User: The target is a DNA-binding MarR family transcriptional regulator: MDTVVWDRVVTLHGMVSQRLAKEMQRRHGIGMSEYQALCQLVHADDGELRMQELAELVGLNQSSVSRLVARLESAGLTQRDLCPKDRRGVYTVITEQGRALHAKAEPTYRKAVTEALNEAAADNRLTEFVAELRA

The starting minibinder is: MRKVIAFVLALLFNPILVREILKRFAERYGPSFLEQLEKFIEDGIENVEDPELKQKLKAILKQVRKLKEEKKKKQ

The two are predicted to dock like this:
Amino acid sequence: MDTVVWDRVVTLHGMVSQRLAKEMQRRHGIGMSEYQALCQLVHADDGELRMQELAELVGLNQSSVSRLVARLESAGLTQRDLCPKDRRGVYTVITEQGRALHAKAEPTYRKAVTEALNEAAADNRLTEFVAELRA
Amino acid sequence: MRKVIAFVLALLFNPILVREILKRFAERYGPSFLEQLEKFIEDGIENVEDPELKQKLKAILKQVRKLKEEKKKKQ
């Protein structure tokens, strides 16, 4: 594989991620990991996931997802659901407030991605990659 | 190759439905797409220095390998 291709992927990923993180924090007071977790929970059955499942879906290690879930609980966006069967563990469950925040944040996410890609398209190193992504 | 690159970028920017998107593309393009995708992601993991991006690629690779294994069992 071509290392130049991966350098361009890294550059584009950084540009998009930075804009997304900035807009999510500015408009909704959450980070990108919080938004990604809410999205996964919204699409999960009954709005709930085990911590291991959430970590796998958002691509975080266990310590990072534990801190993320703590932040979500503190903000009232998720809550713990203690299974009566203790051996099955603890689920993170999205609250109505979490669903509401996700609904408000989704347009912000889509707009920020579009704006970041428009900016990247003006960079001649990335123009072709942006065009392929949008095709 | 360009489709594989665009697909990886799409997954990186919209990881919410990785499993569902991956299933649809595997059905549309067949097992050779999964093989090309696997090799491209493995190359990225070796070449990318950013630990957070590397971790995201590893998570995607895990899903690709899982789906490949599932499709082999249906044969």
């Amino acid at each position: 594989m071509d290392t130049v291709v991966w350098d361009r992927v890294v550059t584009l990923h950084g540009m998009v991620s930075q804009r997304l993180a900035k807009e999510m924090q500015r408009r909704h007071g959450i980070g990108m990991s919080e938004y990604q977790a809410l999205c996964q929970l919204v699409h999960a059955d009954d709005g709930e996931l085990r911590m291991q499942e959430l970590a796998e879906l958002v691509g975080l290690n266990q310590s990072s997802v534990s801190r993320l879930v703590a932040r979500l609980e503190s903000a009232g966006l998720t809550q713990r659901d203690l299974c009566p069967k203790d051996r099955r563990g603890v689920y993170t469950v999205i609250t109505e407030q979490g669903r509401a925040l996700h609904a408000k944040a989704e347009p912000t996410y889509r707009k920020a991605v579009t704006e970041a890609l428009n900016e990247a398209a003006a960079d001649n190193r990335l123009t072709e990659f942006v065009a392929e992504l949008r095709a | 190759m360009r489709k594989v690159i665009a697909f990886v970028l799409a997954l990186l920017f919209n990881p919410i439905l990785v499993r569902e998107i991956l299933k649809r593309f595997a059905e549309r393009y067949g097992p050779s797409f999964l093989e090309q995708l696997e090799k491209f992601i493995e190359d990225g993991i070796e070449n990318v220095e950013d630990p957070e991006l590397k971790q995201k690629l590893k998570a995607i690779l895990k899903q690709v390998r899982k789906l490949k294994e599932e499709k082999k069992k249906k044969q």

Where do they meet?

Expert: The binder's first and fourth helices cover a largely hydrophobic target surface including Trp6, Val10, His13 and Leu133, flanked by Glu128 and Glu132. Other contacts reach target Gln40 and Glu56. All structures and binding outcomes here are computed, not measured.

User: What is your verdict on the binder edit L57M: help, hindrance or neither?

Expert: A predicted hindrance. Leu57, in helix 4, rests against target Trp6, while the methionine design has no reliable placement. Leucine's shape may suit that ring better.

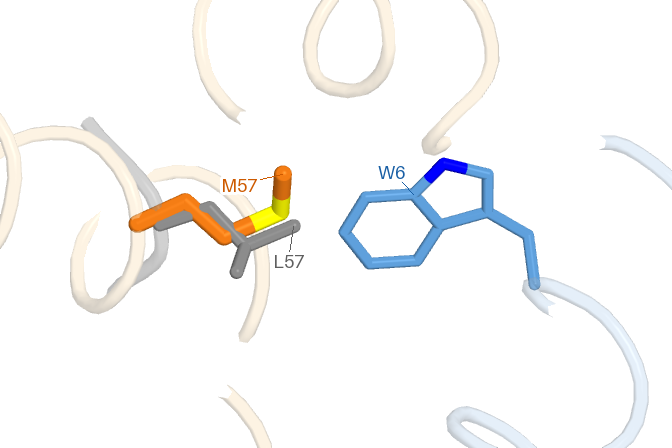
L57M beside target Trp6, with the old side chain gray, the new one orange and target residues blue. Only one of the repeated predictions is pictured each time, with dashes for its possible hydrogen bonds; the description keeps to bonds found in a majority of the models.

User: Does R2K/A10R/K68Q improve the interface?

Expert: Yes, predicted binding improves, making this the current lead. In helix 1, Lys2 keeps the salt bridge to target Glu128 but loses that to Glu132. Arg10 reaches further than alanine, hydrogen-bonding to the target backbone at Leu133 and Ala135. Position 68 has no lasting contact either way. Arg10 may contribute, but no edit is isolated.

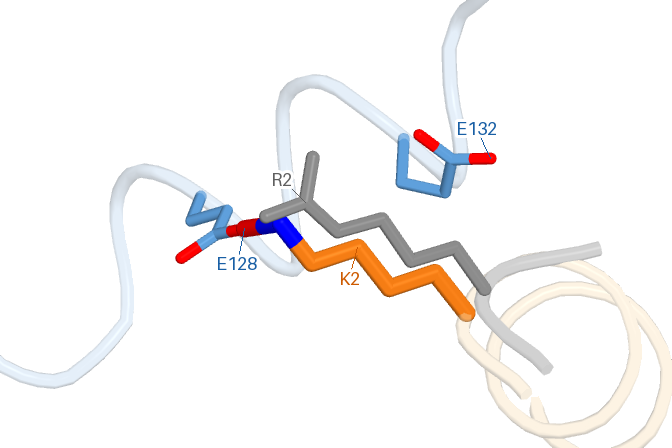
R2K beside target Glu128 and Glu132.

User: Is N47K worse than the current lead?

Expert: No, it is predicted to be better and is kept. This helix 3 position trades contact with target Met1 for a glancing touch on Trp6, which hardly explains the gain.

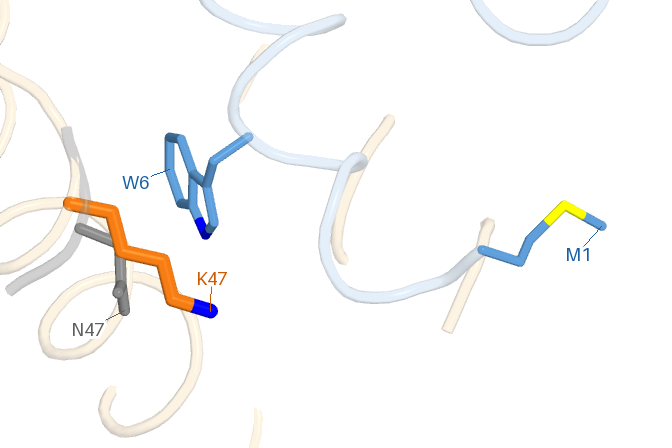
N47K beside target Met1 and Trp6.

User: Does V8I/A59G/K62E help or hinder?

Expert: It hinders predicted binding. Ile8 meets target Trp6 more fully, but Gly59 gives up faint contacts and Glu62 loses the salt bridge to target Glu56. Binder Pro15 also loses its backbone hydrogen bond to target Gln40. Charge repulsion or glycine loosening helix 4 could be responsible.

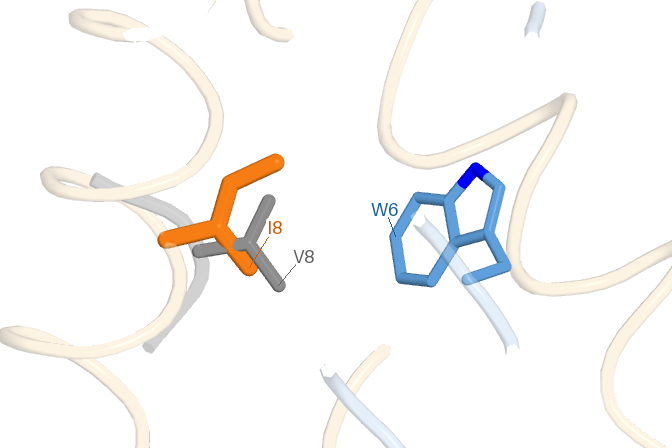
V8I beside target Trp6.

User: Does R10K/I16P improve the fit?

Expert: No, predicted binding is about unchanged, so the lead stands. Lys10 only grazes target Leu133, while Pro16 retains isoleucine's helix 2 contacts with target Cys39 and His43.

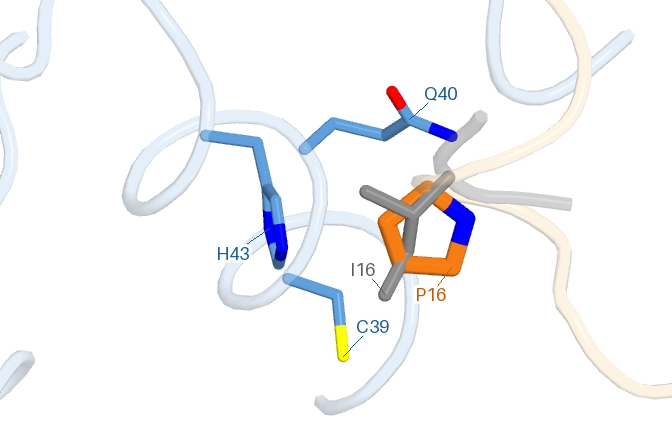
I16P beside target Cys39, Gln40 and His43.

User: Is L12E/L53Q worse than the current lead?

Expert: Yes, it is predicted to be far worse. Both binder leucines lie against target His13, and Leu53 also covers Val10. The new design has no dependable pose, plausibly because polar groups are costly to bury here, though either edit could be responsible.

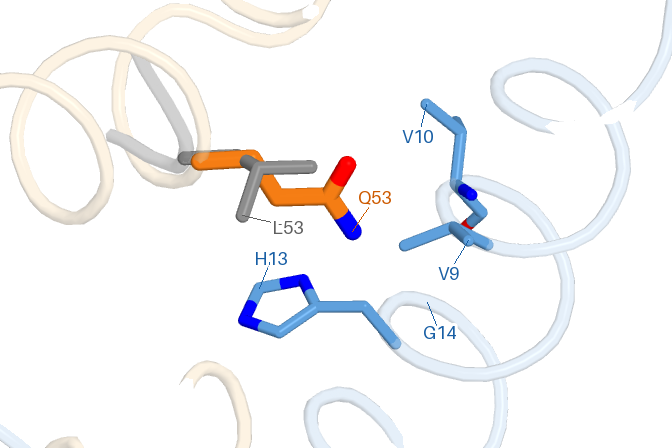
L53Q laid onto the earlier design's pose, beside target Val9, Val10, His13 and Gly14.

User: And your verdict on V8T/L53F?

Expert: Neither help nor hindrance, by prediction. Thr8 brushes target Trp6 as valine does, and Phe53 keeps leucine's contacts with target Val10 and His13. Position 53 seems to accommodate a larger hydrophobic group.

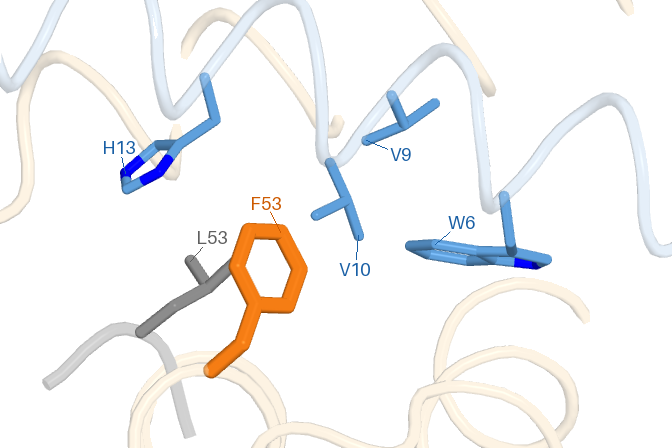
L53F beside target Trp6, Val9, Val10 and His13.

User: Does L9A/R10Q/P15E make a better match?

Expert: No, predicted binding worsens. Ala9 touches target Phe129 and Leu133 instead of Leu12, Gln10 only skims Leu133, and Glu15 loses proline's contact with target Gln36 and backbone bond to Gln40. Binder Phe13 also loses contact with target His13 and Leu133, suggesting helix 1 sits less snugly.

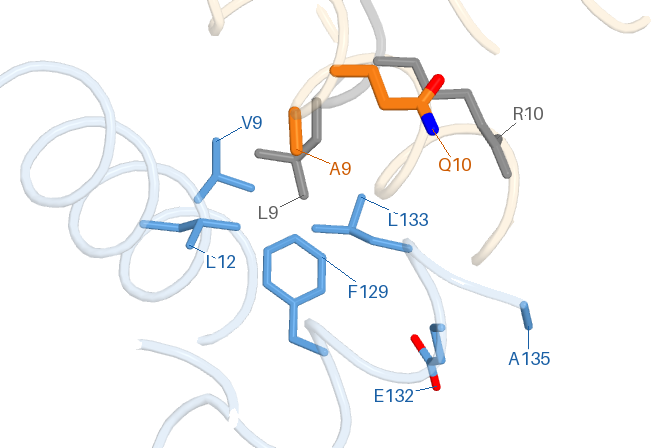
L9A and R10Q beside target Val9, Leu12, Phe129, Glu132, Leu133 and Ala135.

User: Is E52D worse than the current lead?

Expert: No, they are predicted to be about equivalent. Neither acid holds a steady target contact from this spot in helix 4, so shortening it probably matters little.

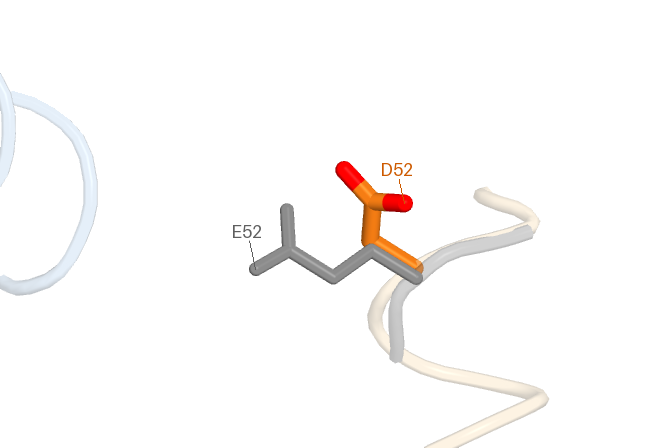
E52D, with no target residue close enough to draw.

User: Is K2V/L12I/F13W a help or a hindrance?

Expert: A hindrance, the predictions say. Val2 cannot form the salt bridge to target Glu128, and Ile12 mostly withdraws from target His13. Trp13 keeps phenylalanine's contacts, adding target Leu117 and a hydrogen bond to His13, but binder Val48 and Leu53 leave target Val10. The larger ring may shift the binder, though the edits cannot be separated.

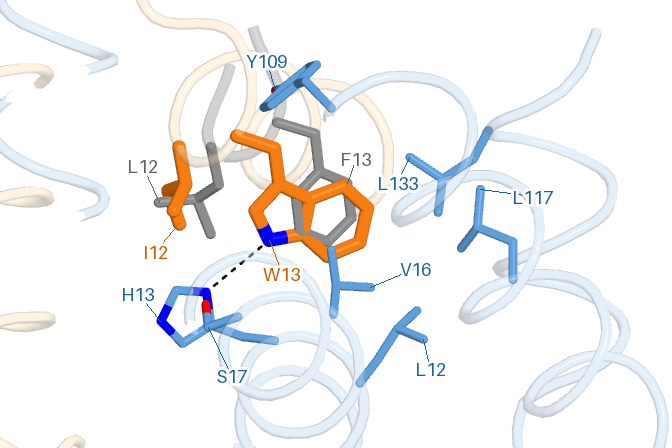
F13W and L12I beside target Leu12, His13, Val16, Tyr109, Leu117 and Leu133.

User: Does F13L/L57V improve complementarity?

Expert: No, predicted binding falls sharply, with no trustworthy pose. Binder Phe13 normally nestles among target Leu12, His13, Val16 and Leu133, its backbone bonding to Tyr109, while binder Leu57 meets target Trp6. Shrinking both may leave these hydrophobic sites underfilled.

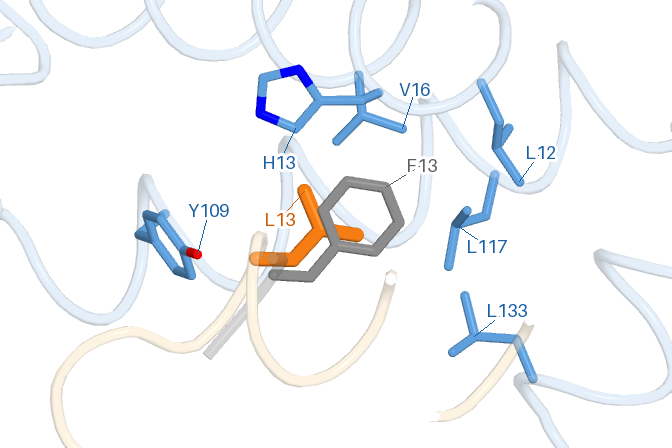
F13L beside target Leu12, His13, Val16, Tyr109, Leu117 and Leu133.

User: Is K56Q/K62I worse than the current lead?

Expert: No, it is predicted to be better and becomes the lead. Gln56 preserves the hydrogen bond to target His13, and Ile62 lies against target Glu56 without a salt bridge. Binder Gln55 gains a bond to target Val58's backbone, and binder Ile16 reaches target Gln40 as Pro15 lets go. Neither the Lys62 bridge nor the Pro15 bond appears essential.

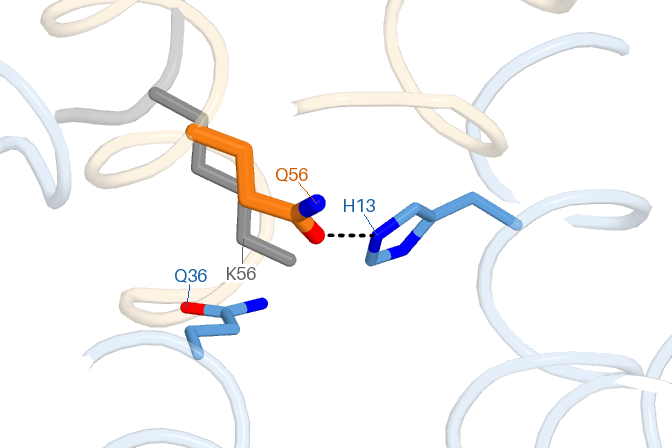
K56Q beside target His13 and Gln36.

User: How about M1S/D43S: help, hindrance or neither?

Expert: A predicted help, and it is carried forward. Ser1 newly brushes target Val5. Ser43, in helix 3, keeps aspartate's hydrogen bond to target Trp6 but leaves target Met1. Binder Val8 replaces Val48 against Trp6, and binder Gln55 bonds to target Ser33. A small, neutral partner may suit the indole, though the edits come together.

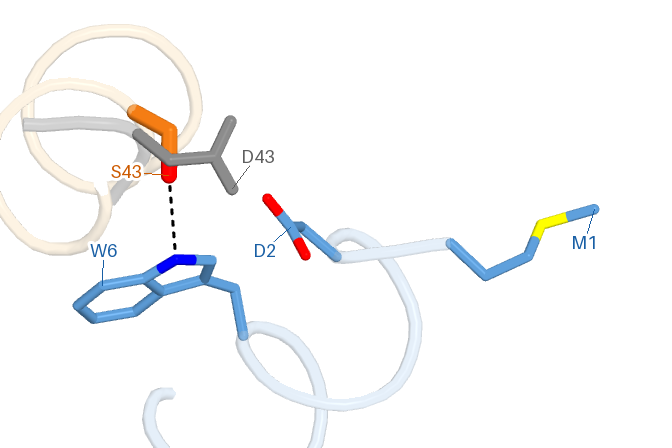
D43S beside target Met1, Asp2 and Trp6.

User: Does I5V/A59S improve the interface?

Expert: No, predicted binding weakens. Binder Val5 keeps target Val5 and Phe129 but loses Arg8 and Val9. Ser59 exchanges contact with target Val58 for hydrogen bonds to the backbone of Glu56 and Leu57. Binder Val8 and Leu12 also slip off target Trp6 and His13, so lost packing may outweigh the new bonds.

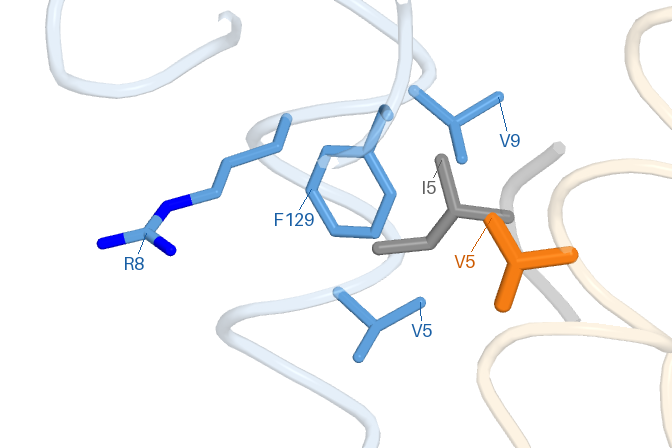
I5V beside target Val5, Arg8, Val9 and Phe129.

User: Is S1A worse than the current lead?

Expert: No, it is predicted to be comparable, and serine stays. Both only graze target Val5, so the hydroxyl seems unimportant.

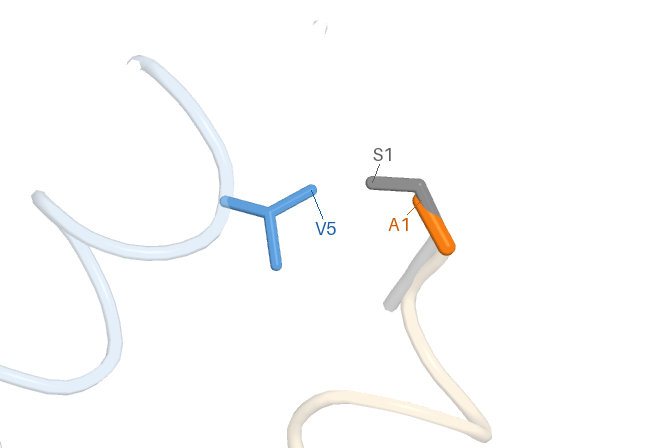
S1A beside target Val5.

User: Does K3E help or hinder?

Expert: It hinders predicted binding. Lys3 lies against target Glu132, and glutamate puts like charges together. Repulsion may displace helix 1, since binder Ile5 loses target Arg8 and Val9, and binder Val8 loses target Trp6.

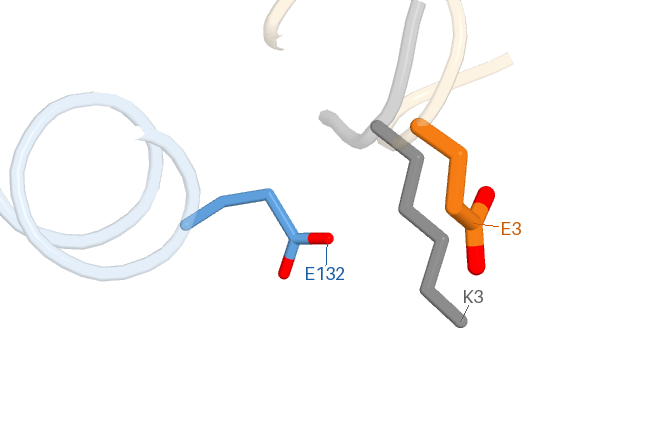
K3E beside target Glu132.

User: Which design is best overall?

Expert: The one carrying M1S/R2K/A10R/D43S/N47K/K56Q/K62I/K68Q, predicted to bind far better than the start, with a confidently modelled interface: SKKVIAFVLRLLFNPILVREILKRFAERYGPSFLEQLEKFIESGIEKVEDPELKQQLKAILIQVRKLQEEKKKKQ

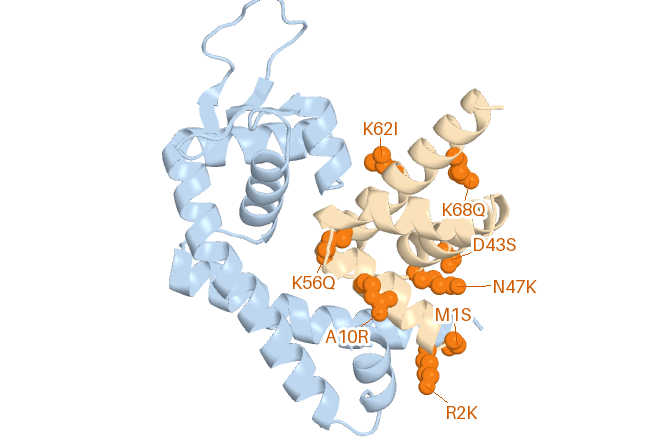
The final complex, with the target pale blue, the binder pale orange and side chains changed from the start as orange spheres.

User: What does this target want from a binder?

Expert: The predictions favor a well-filled hydrophobic core: binder Ile5, Leu9, Leu12 and Phe13 along target Val5, Leu12, His13 and Leu133, binder Phe40 and Leu57 against target Trp6, and leucine or phenylalanine at 53 over target Val10.

Around it, they favor neutral hydrogen-bonding side chains, with binder Ser43 at target Trp6, Gln55 at Ser33 and Gln56 at His13. Binder Lys2, Lys3 and Arg10 suit the target's acidic C-terminal end.

They argue against methionine at 57, an acid at 3 and possibly 62, and shrinking the core or making it polar, although that last warning rests on combined edits.